# Fitting an antibody to a STAS domain

The target is a STAS domain-containing protein, and the sequence shown may be just one domain of it. The binding site spans several strands, the loops beside them and a short stretch of helix, a surface rich in small and polar side chains.

Target sequence: MNASRPVVTLDGDTLSVSGVIDPLTVVSVRQEGEKWIRASKTDLQVDLSAMGTAHSVVLSLLLCWHRLAVARSQALRFTGVSERLNSLAALSGLDRHLPGFSFQSSPENLHQS

The binder is an antibody Fv with a heavy chain (HC) and a light chain (LC).

Starting design: VH: QVQLQESGPGLVKPSETLSLTCTVSGFSISGAPLHWVRQAPGKGLEWLGVIFGGGQIHYNTPFTSRLTISVDTSKNQFSLKLSSVTAADTAVYYCARRGPGSRVHWGQGTLVTVSS VL: EIVLTQSPDFQSVTPKEKVTITCRASQSVNTNLHWYQQKPDQSPKLLIKHGSTLMSGIPSRFSGSGSGTDFTLTINSLEAEDAATYYCQQTYFEPWTFGQGTKLEIK

This is the structural model for those sequences.
Amino acid sequence: MNASRPVVTLDGDTLSVSGVIDPLTVVSVRQEGEKWIRASKTDLQVDLSAMGTAHSVVLSLLLCWHRLAVARSQALRFTGVSERLNSLAALSGLDRHLPGFSFQSSPENLHQS
Amino acid sequence: QVQLQESGPGLVKPSETLSLTCTVSGFSISGAPLHWVRQAPGKGLEWLGVIFGGGQIHYNTPFTSRLTISVDTSKNQFSLKLSSVTAADTAVYYCARRGPGSRVHWGQGTLVTVSS
Amino acid sequence: EIVLTQSPDFQSVTPKEKVTITCRASQSVNTNLHWYQQKPDQSPKLLIKHGSTLMSGIPSRFSGSGSGTDFTLTINSLEAEDAATYYCQQTYFEPWTFGQGTKLEIK
Repeated sequence: MNASRPVVTLDGDTLSVSGVIDPLTVVSVRQEGEKWIRASKTDLQVDLSAMGTAHSVVLSLLLCWHRLAVARSQALRFTGVSERLNSLAALSGLDRHLPGFSFQSSPENLHQS
Repeated sequence: QVQLQESGPGLVKPSETLSLTCTVSGFSISGAPLHWVRQAPGKGLEWLGVIFGGGQIHYNTPFTSRLTISVDTSKNQFSLKLSSVTAADTAVYYCARRGPGSRVHWGQGTLVTVSS
Repeated sequence: EIVLTQSPDFQSVTPKEKVTITCRASQSVNTNLHWYQQKPDQSPKLLIKHGSTLMSGIPSRFSGSGSGTDFTLTINSLEAEDAATYYCQQTYFEPWTFGQGTKLEIK
């Protein structure tokens, strides 16, 4: 068993991501999530709480899921977004485009990285 | 079925090192976010740290100089060592796992008393 | 460090009544706020994740609301088994922190 392999599962209207996503695994995880999104008839919550280390490649994956959902008139809302992942998104300007990410308009929410 | 169980000495002398082990079953320790949390008698919960799948470890800031979290994948165990303990470290210590669907499984907890 | 302040600290409650517990964060934690129930001599049990999502197996009398700094846990018709201490937890900023707790007792 390769216990470190990232997994995407759907439970009700919640799409859950667990494990560590890196450049070697990002394409398979993206495809797995796309299958769930295409199979769903409802808006989904995408829960990132069990996802390990925030890697910038994760942002491209989340954007792909967002774009797919928009093309299907389907809403995704991201939950479990850590401050670190939000900061990565803000550096790329993506926090404004991914529902559930916090805009970096408050000084209290900014960290020097 | 996911299960977690804390084990270790119930009594530790001041200035010594508190050492606990969490034995897990029903999942592989190398793939899951695993936490240590403690609760002083009659007090609230305090998060100590986490190890993520892939081995990255984050500690609560006040503990970074005293706390070590480690894993033994061959025994499916993860461990906590807290050095230079005082009476303020007396608490019930819990291990916990965040799994698929954001379900959280807690151990039963083990009381560690720091006393001369 | 993010301080979570719960209100009230303690409440004695009659069965079937509505109970409201609040949690205020010292700064925004987005929706990364969770509610736990802890009964005496037991480990904590997650009730509500991400402000408002009810966990599987939790009775529907429990609900959560809020985002940012102000969050509420509601028990719409209190049952005797709901006597416990309730904690909020934030997981947006490390270190992750808990509120001080709200103890509910049955009259």

Numbering is sequential along each chain and follows no antibody scheme. All structures here are predictions, and effects on binding are inferred from their interface scores rather than measured. Each candidate makes a substitution in the template, the best design so far, and is compared with it.

## CDR-L3 and the base of CDR-H3

What does LC Tyr92Phe do in CDR-L3?

Result: The candidate is level with the template by the score, so Tyr92 stays. Tyrosine lies against target Val81, Ser82, Glu83 and Asn86, and its backbone hydrogen-bonds to that of Glu83. Phenylalanine keeps all of this and also reaches target Ser105, suggesting that the ring matters more than the hydroxyl.

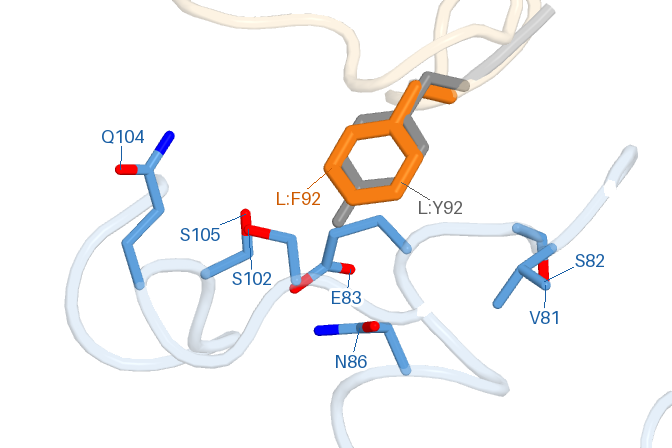
LC Tyr92Phe, with the old side chain in gray, the new one in orange and target residues including Val81, Glu83 and Asn86 in blue. Each close-up shows one of several predicted models, with close polar atoms joined by dashes; the description keeps to bonds found in a majority of the models.

How does HC Arg98Tyr fare in CDR-H3?

Result: It is expected to be a far weaker binder and is dropped. Arginine rests against target Ser49 and Ala50, whereas the tyrosine candidate cannot be placed reliably on the target. A rigid aromatic ring may fit poorly against this loop, though there are no new contacts to confirm that.

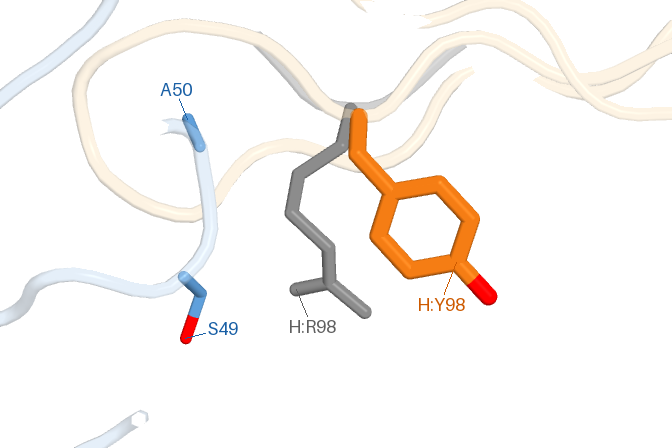
HC Arg98Tyr, overlaid on the template's pose beside target Ser49 and Ala50.

Back in CDR-L3, what about LC Tyr92Trp?

Result: This candidate is far inferior by the score, and Tyr92 remains. Tyrosine's contacts with target Val81 through Glu83 and Asn86 give way to an uncertain binding mode. Since phenylalanine is tolerated, the likely problem is the size of tryptophan's double ring.

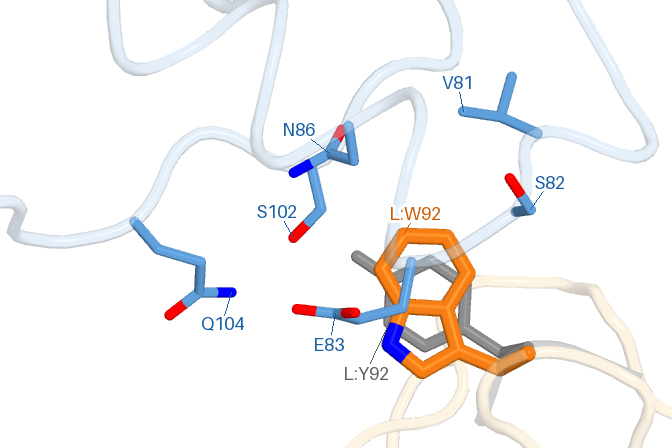
LC Tyr92Trp among target residues including Val81, Ser82, Glu83 and Asn86.

## CDR-H2 and the two CDR3 loops

What happens with HC Gly53Ile in CDR-H2?

Result: The modelled interface improves, and this becomes the template. Glycine only grazes target Val20, while isoleucine reaches target Ser4, and HC Gln56 now settles against Val20. The added nonpolar surface seems to outweigh losses elsewhere: HC Arg98's contact with target Ser49, LC Lys49's salt bridge to target Asp47 and LC Thr53's hydrogen bond to target Gln45.

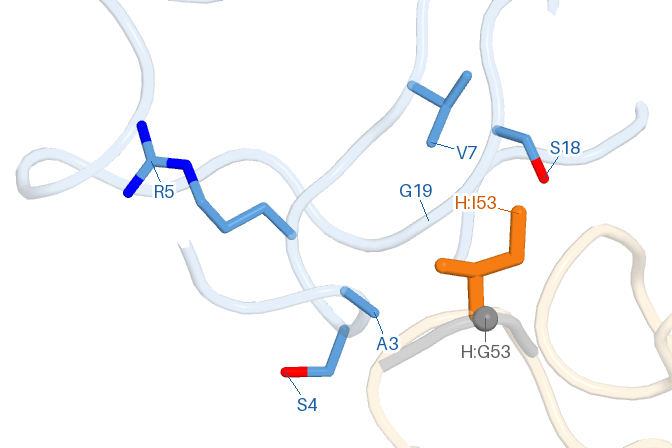
HC Gly53Ile near target Ser4, Ser18 and Gly19, with the old binder overlaid on the new pose.

How does CDR-H3 respond to HC Ser102Ile?

Result: The substitution is expected to reduce affinity sharply and is not kept. Serine hydrogen-bonds to target Asp47, but with isoleucine no dependable complex emerges. Isoleucine branches right next to the backbone, a shape that may be awkward in this loop.

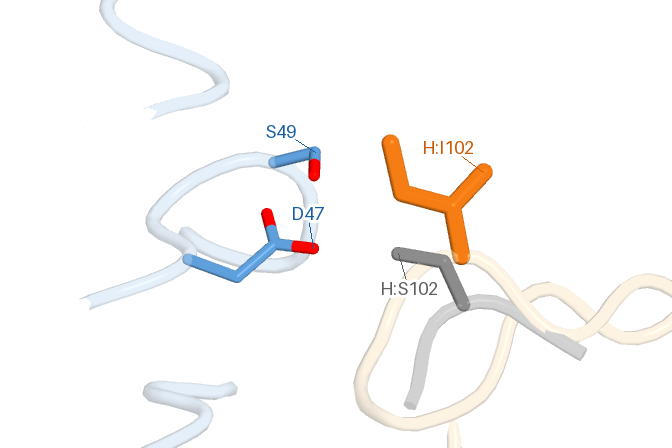
HC Ser102Ile, overlaid on the template's pose beside target Asp47 and Ser49.

What does HC Ser102Phe do at the same position?

Result: It is superior by the score and joins the template. Phenylalanine trades the hydrogen bond to target Asp47 for packing against target Ser49, while LC Asn30 loses its bond to the backbone of target Gly100. Serine's bond is evidently dispensable, and a flat ring may lie along this surface where branched isoleucine cannot.

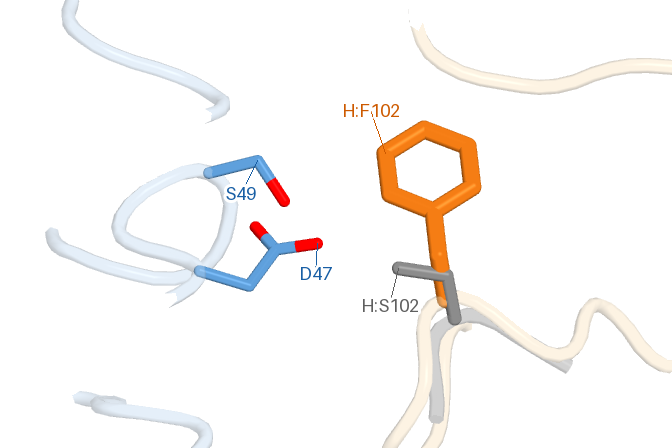
HC Ser102Phe with target Asp47 and Ser49.

What is the effect of LC Phe93Ser in CDR-L3?

Result: The candidate is expected to be a stronger binder, and Ser93 is carried forward. Phenylalanine simply leans on target Glu83, whereas serine keeps the contact and adds a hydrogen bond. A small polar group plausibly suits this acidic neighbor better. LC Asn30 also regains its bond to target Gly100, although HC Gln56 loses its packing against target Thr53.

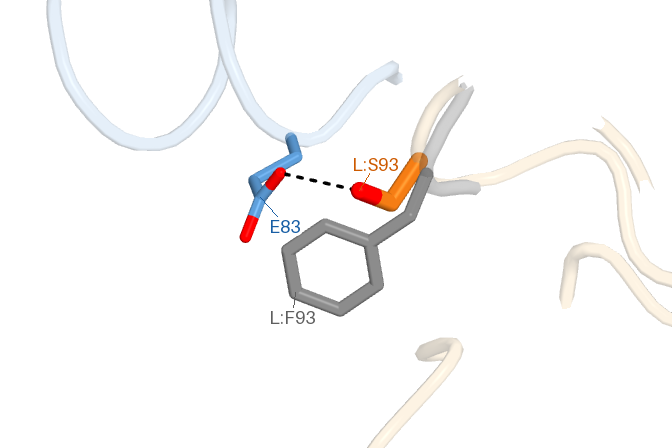
LC Phe93Ser beside target Glu83.

How does HC Arg98Phe compare in CDR-H3?

Result: It is inferior by the score, so the template is unchanged. Arginine now lies against target Ser49 and hydrogen-bonds to its backbone, while phenylalanine only brushes target Ala50. HC Ile53, Pro100 and Phe102 gain contacts, but HC Phe52, Gln56 and His58 lose their packing against target Ala50, Val20 and Thr53, respectively. As with tyrosine, a ring seems ill suited here.

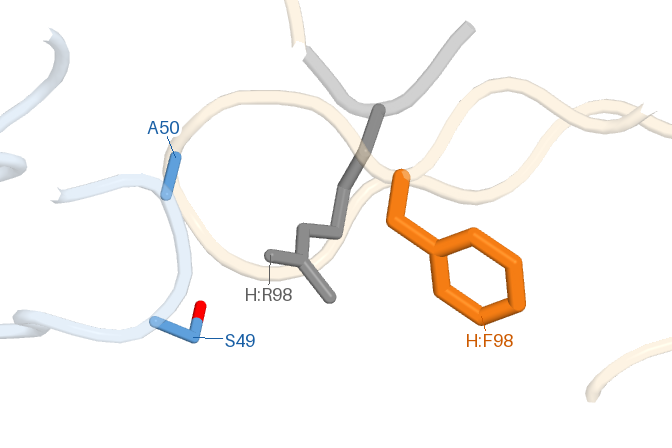
HC Arg98Phe with target Ser49 and Ala50.

## Facing the target's N-terminal segment

What does HC Ser30Thr do in CDR-H1?

Result: Expected affinity hardly changes, and Ser30 stays. Serine makes only glancing contact with target Ala3, and threonine has no consistent partner. Its extra methyl group appears to sit too far out to contribute.

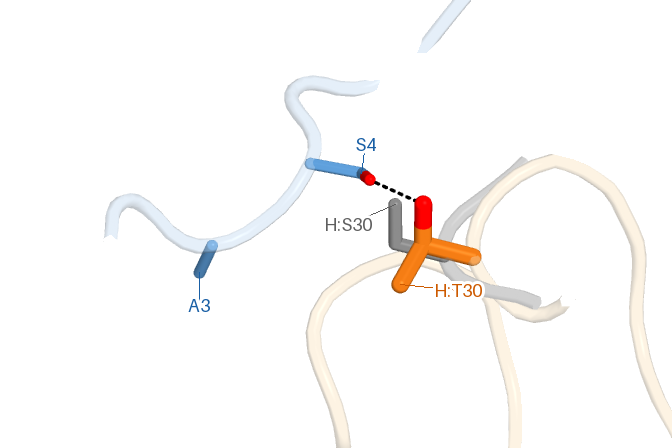
HC Ser30Thr near target Ala3 and Ser4.

And HC Ser30Ala, at the same spot?

Result: The two designs are comparable by the score, so the template stands. Alanine lacks the hydroxyl and gives up the faint contact with target Ala3 at no evident cost. Together with threonine, it suggests that this position is peripheral.

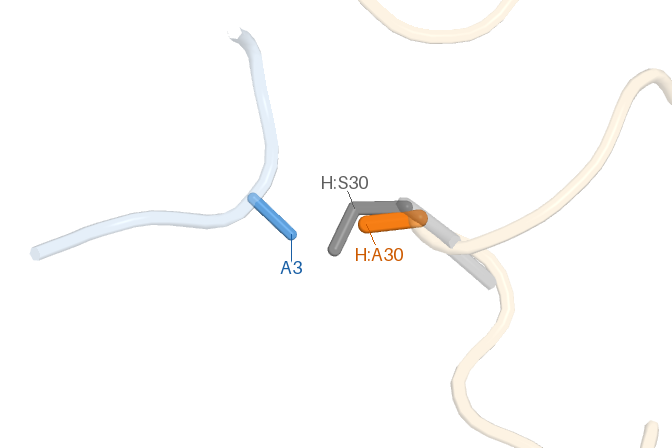
HC Ser30Ala near target Ala3.

What follows from HC Arg103His in CDR-H3?

Result: The modelled interface holds steady, and Arg103 is retained. Arginine's salt bridge with target Asp11 becomes a hydrogen bond from histidine. A polar partner may be enough for this aspartate, even without a full positive charge.

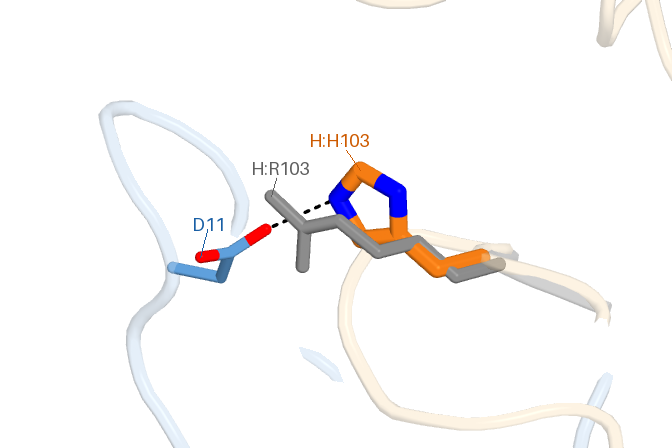
HC Arg103His beside target Asp11.

## Polar side chains in CDR-L1 and CDR-H2

How does LC Asn32Leu fare in CDR-L1?

Result: It is expected to be a much weaker binder and is set aside. Asparagine sits against target Gly80 and hydrogen-bonds to the backbone of target Val81. Leucine is similar in size but cannot make that bond, which may be why the prediction finds no convincing way to dock it.

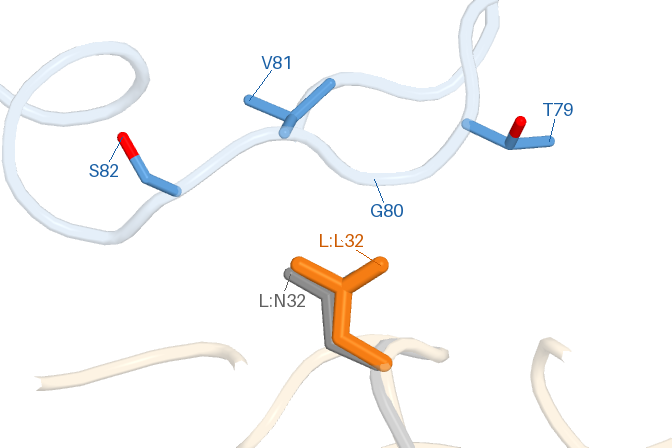
LC Asn32Leu, overlaid on the template's pose beside target Thr79 through Ser82.

What does HC Gln56Phe do in CDR-H2?

Result: The modelled interface deteriorates badly, so Gln56 stays. Glutamine touches target Val20 and hydrogen-bonds to both the backbone and side chain of target Thr53. Phenylalanine contacts both residues but forms neither bond, and HC His58 also loses its bond and packing with Thr53. Nonpolar contact apparently cannot replace this polar network.

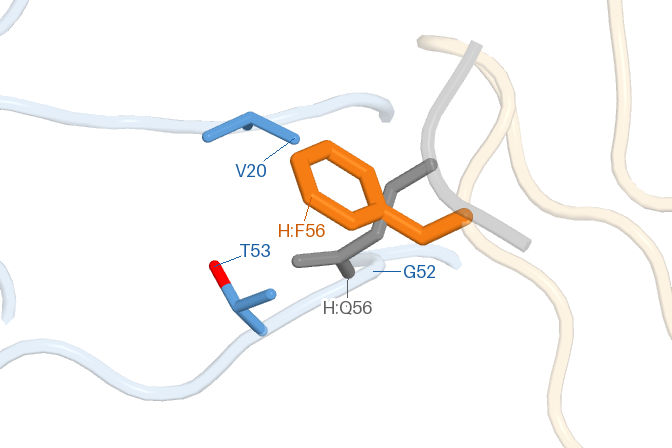
HC Gln56Phe with target Val20, Gly52 and Thr53.

Returning to CDR-L1, what about LC Asn32Asp?

Result: By the score it is far inferior, and Asn32 remains. The contacts with target Gly80 and Val81 give way to an unreliable placement of the binder. Aspartate has nearly asparagine's shape but is negatively charged and cannot donate a side-chain hydrogen bond. Leucine lacks a donor too, which points to the amide as the important feature.

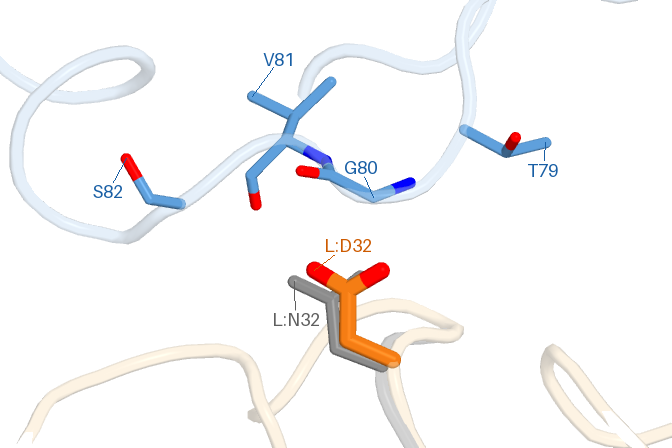
LC Asn32Asp, overlaid on the template's pose beside target Thr79 through Ser82.

## Around target Ala50 and Glu83

What happens with HC Arg98Leu in CDR-H3?

Result: The substitution is expected to enhance affinity and enters the template. Leucine gives up arginine's hydrogen bond to the backbone of target Ser49 but nestles against both Ser49 and Ala50. A compact aliphatic side chain seems to match these small residues better than a long charged one or a ring.

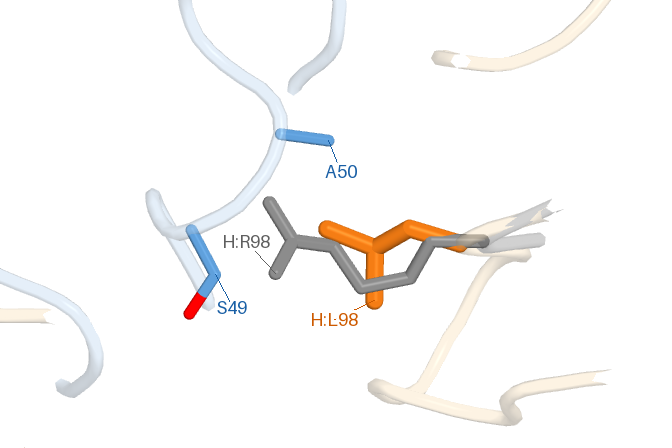
HC Arg98Leu with target Ser49 and Ala50.

How does CDR-H2 respond to HC Phe52Tyr?

Result: A far weaker binder is expected, and Phe52 is kept. Phenylalanine covers target Ala50, Met51 and Gly52, while tyrosine holds no lasting contact. HC Ile53 gains target Gly19, but HC Gln56 loses target Val20, and both it and HC His58 lose a hydrogen bond to target Thr53. There may be no room for the hydroxyl, forcing the loop to shift.

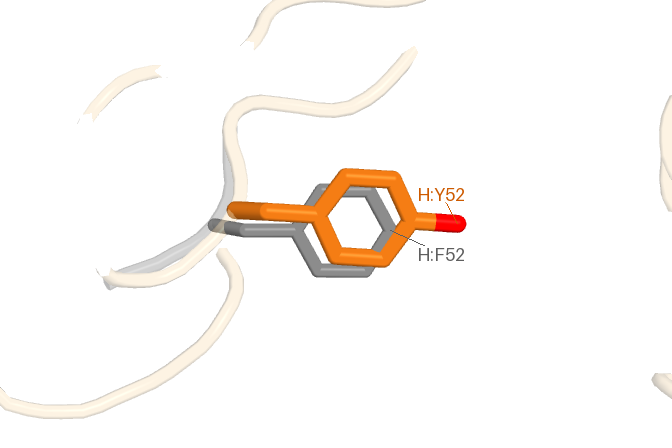
HC Phe52Tyr, with the old binder overlaid on the new pose and no target residue close enough to draw.

What is the effect of HC Leu98Met in CDR-H3?

Result: The modelled interface deteriorates sharply, so Leu98 stays. Methionine merely skims target Ser49 and Ala50, where leucine sits closely. HC Phe52 loses target Ala50 and HC Gln56 loses target Val20, although HC Ile53 gains target Gly19. Being nonpolar seems insufficient here, and leucine's branched shape probably matters.

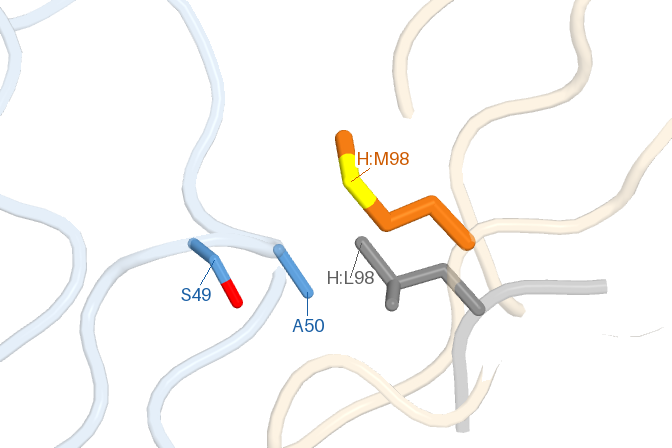
HC Leu98Met with target Ser49 and Ala50.

What does LC Ser93Asn do in CDR-L3?

Result: It is expected to bind about as well as the template, which keeps Ser93. Both side chains touch target Glu83 and hydrogen-bond to it, so either small donor appears to serve.

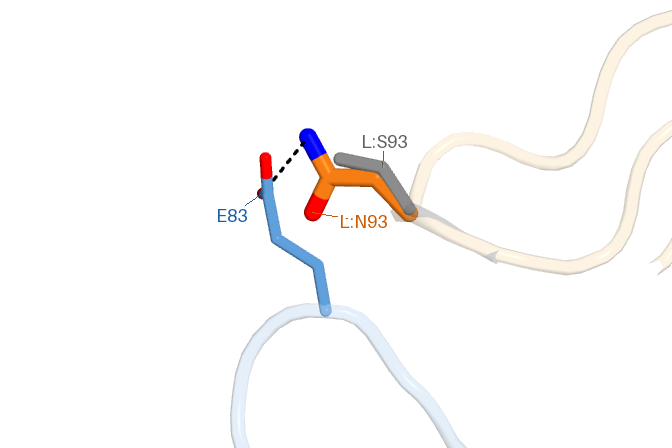
LC Ser93Asn beside target Glu83.

## The interface as a whole

The best design carries HC Gly53Ile + HC Arg98Leu + HC Ser102Phe + LC Phe93Ser. It is far superior to the starting design by the score, and its interface is predicted with confidence.

Final design: VH: QVQLQESGPGLVKPSETLSLTCTVSGFSISGAPLHWVRQAPGKGLEWLGVIFIGGQIHYNTPFTSRLTISVDTSKNQFSLKLSSVTAADTAVYYCARLGPGFRVHWGQGTLVTVSS VL: EIVLTQSPDFQSVTPKEKVTITCRASQSVNTNLHWYQQKPDQSPKLLIKHGSTLMSGIPSRFSGSGSGTDFTLTINSLEAEDAATYYCQQTYSEPWTFGQGTKLEIK

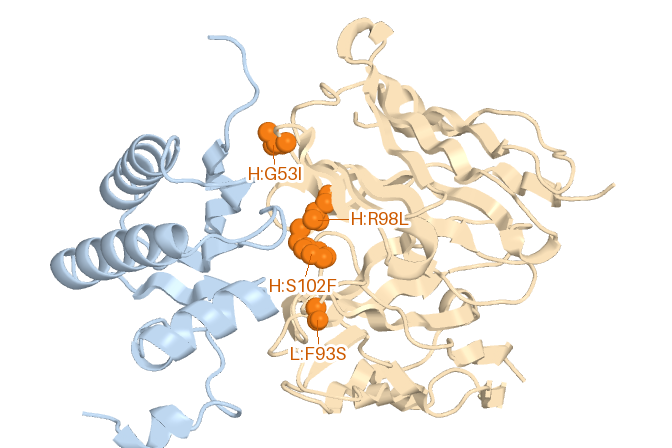
The whole final complex, with the target in pale blue, the binder in pale orange and the side chains that differ from the start as orange spheres.

The predictions favor closely fitted nonpolar side chains over the target loop from Ser49 to Gly52: phenylalanine at HC 52, leucine at HC 98 and phenylalanine at HC 102. Isoleucine at HC 53 extends the contact to target Ser4 and Ser18. A single aromatic ring at LC 92, tyrosine or phenylalanine, covers target Val81 through Glu83 and Asn86.

Around that packing, they favor polar partners: HC Gln56 and His58 for target Thr53, LC Asn32 for the backbone of target Val81, serine or asparagine at LC 93 for target Glu83, and arginine or histidine at HC 103 for target Asp11. HC 30 is indifferent among the small residues tried.

They argue against aromatic rings or methionine at HC 98, isoleucine at HC 102, tyrosine at HC 52, tryptophan at LC 92, and giving up the amides of LC Asn32 and HC Gln56. On this surface, added nonpolar bulk is predicted to help only where its shape fits and the key hydrogen bonds survive.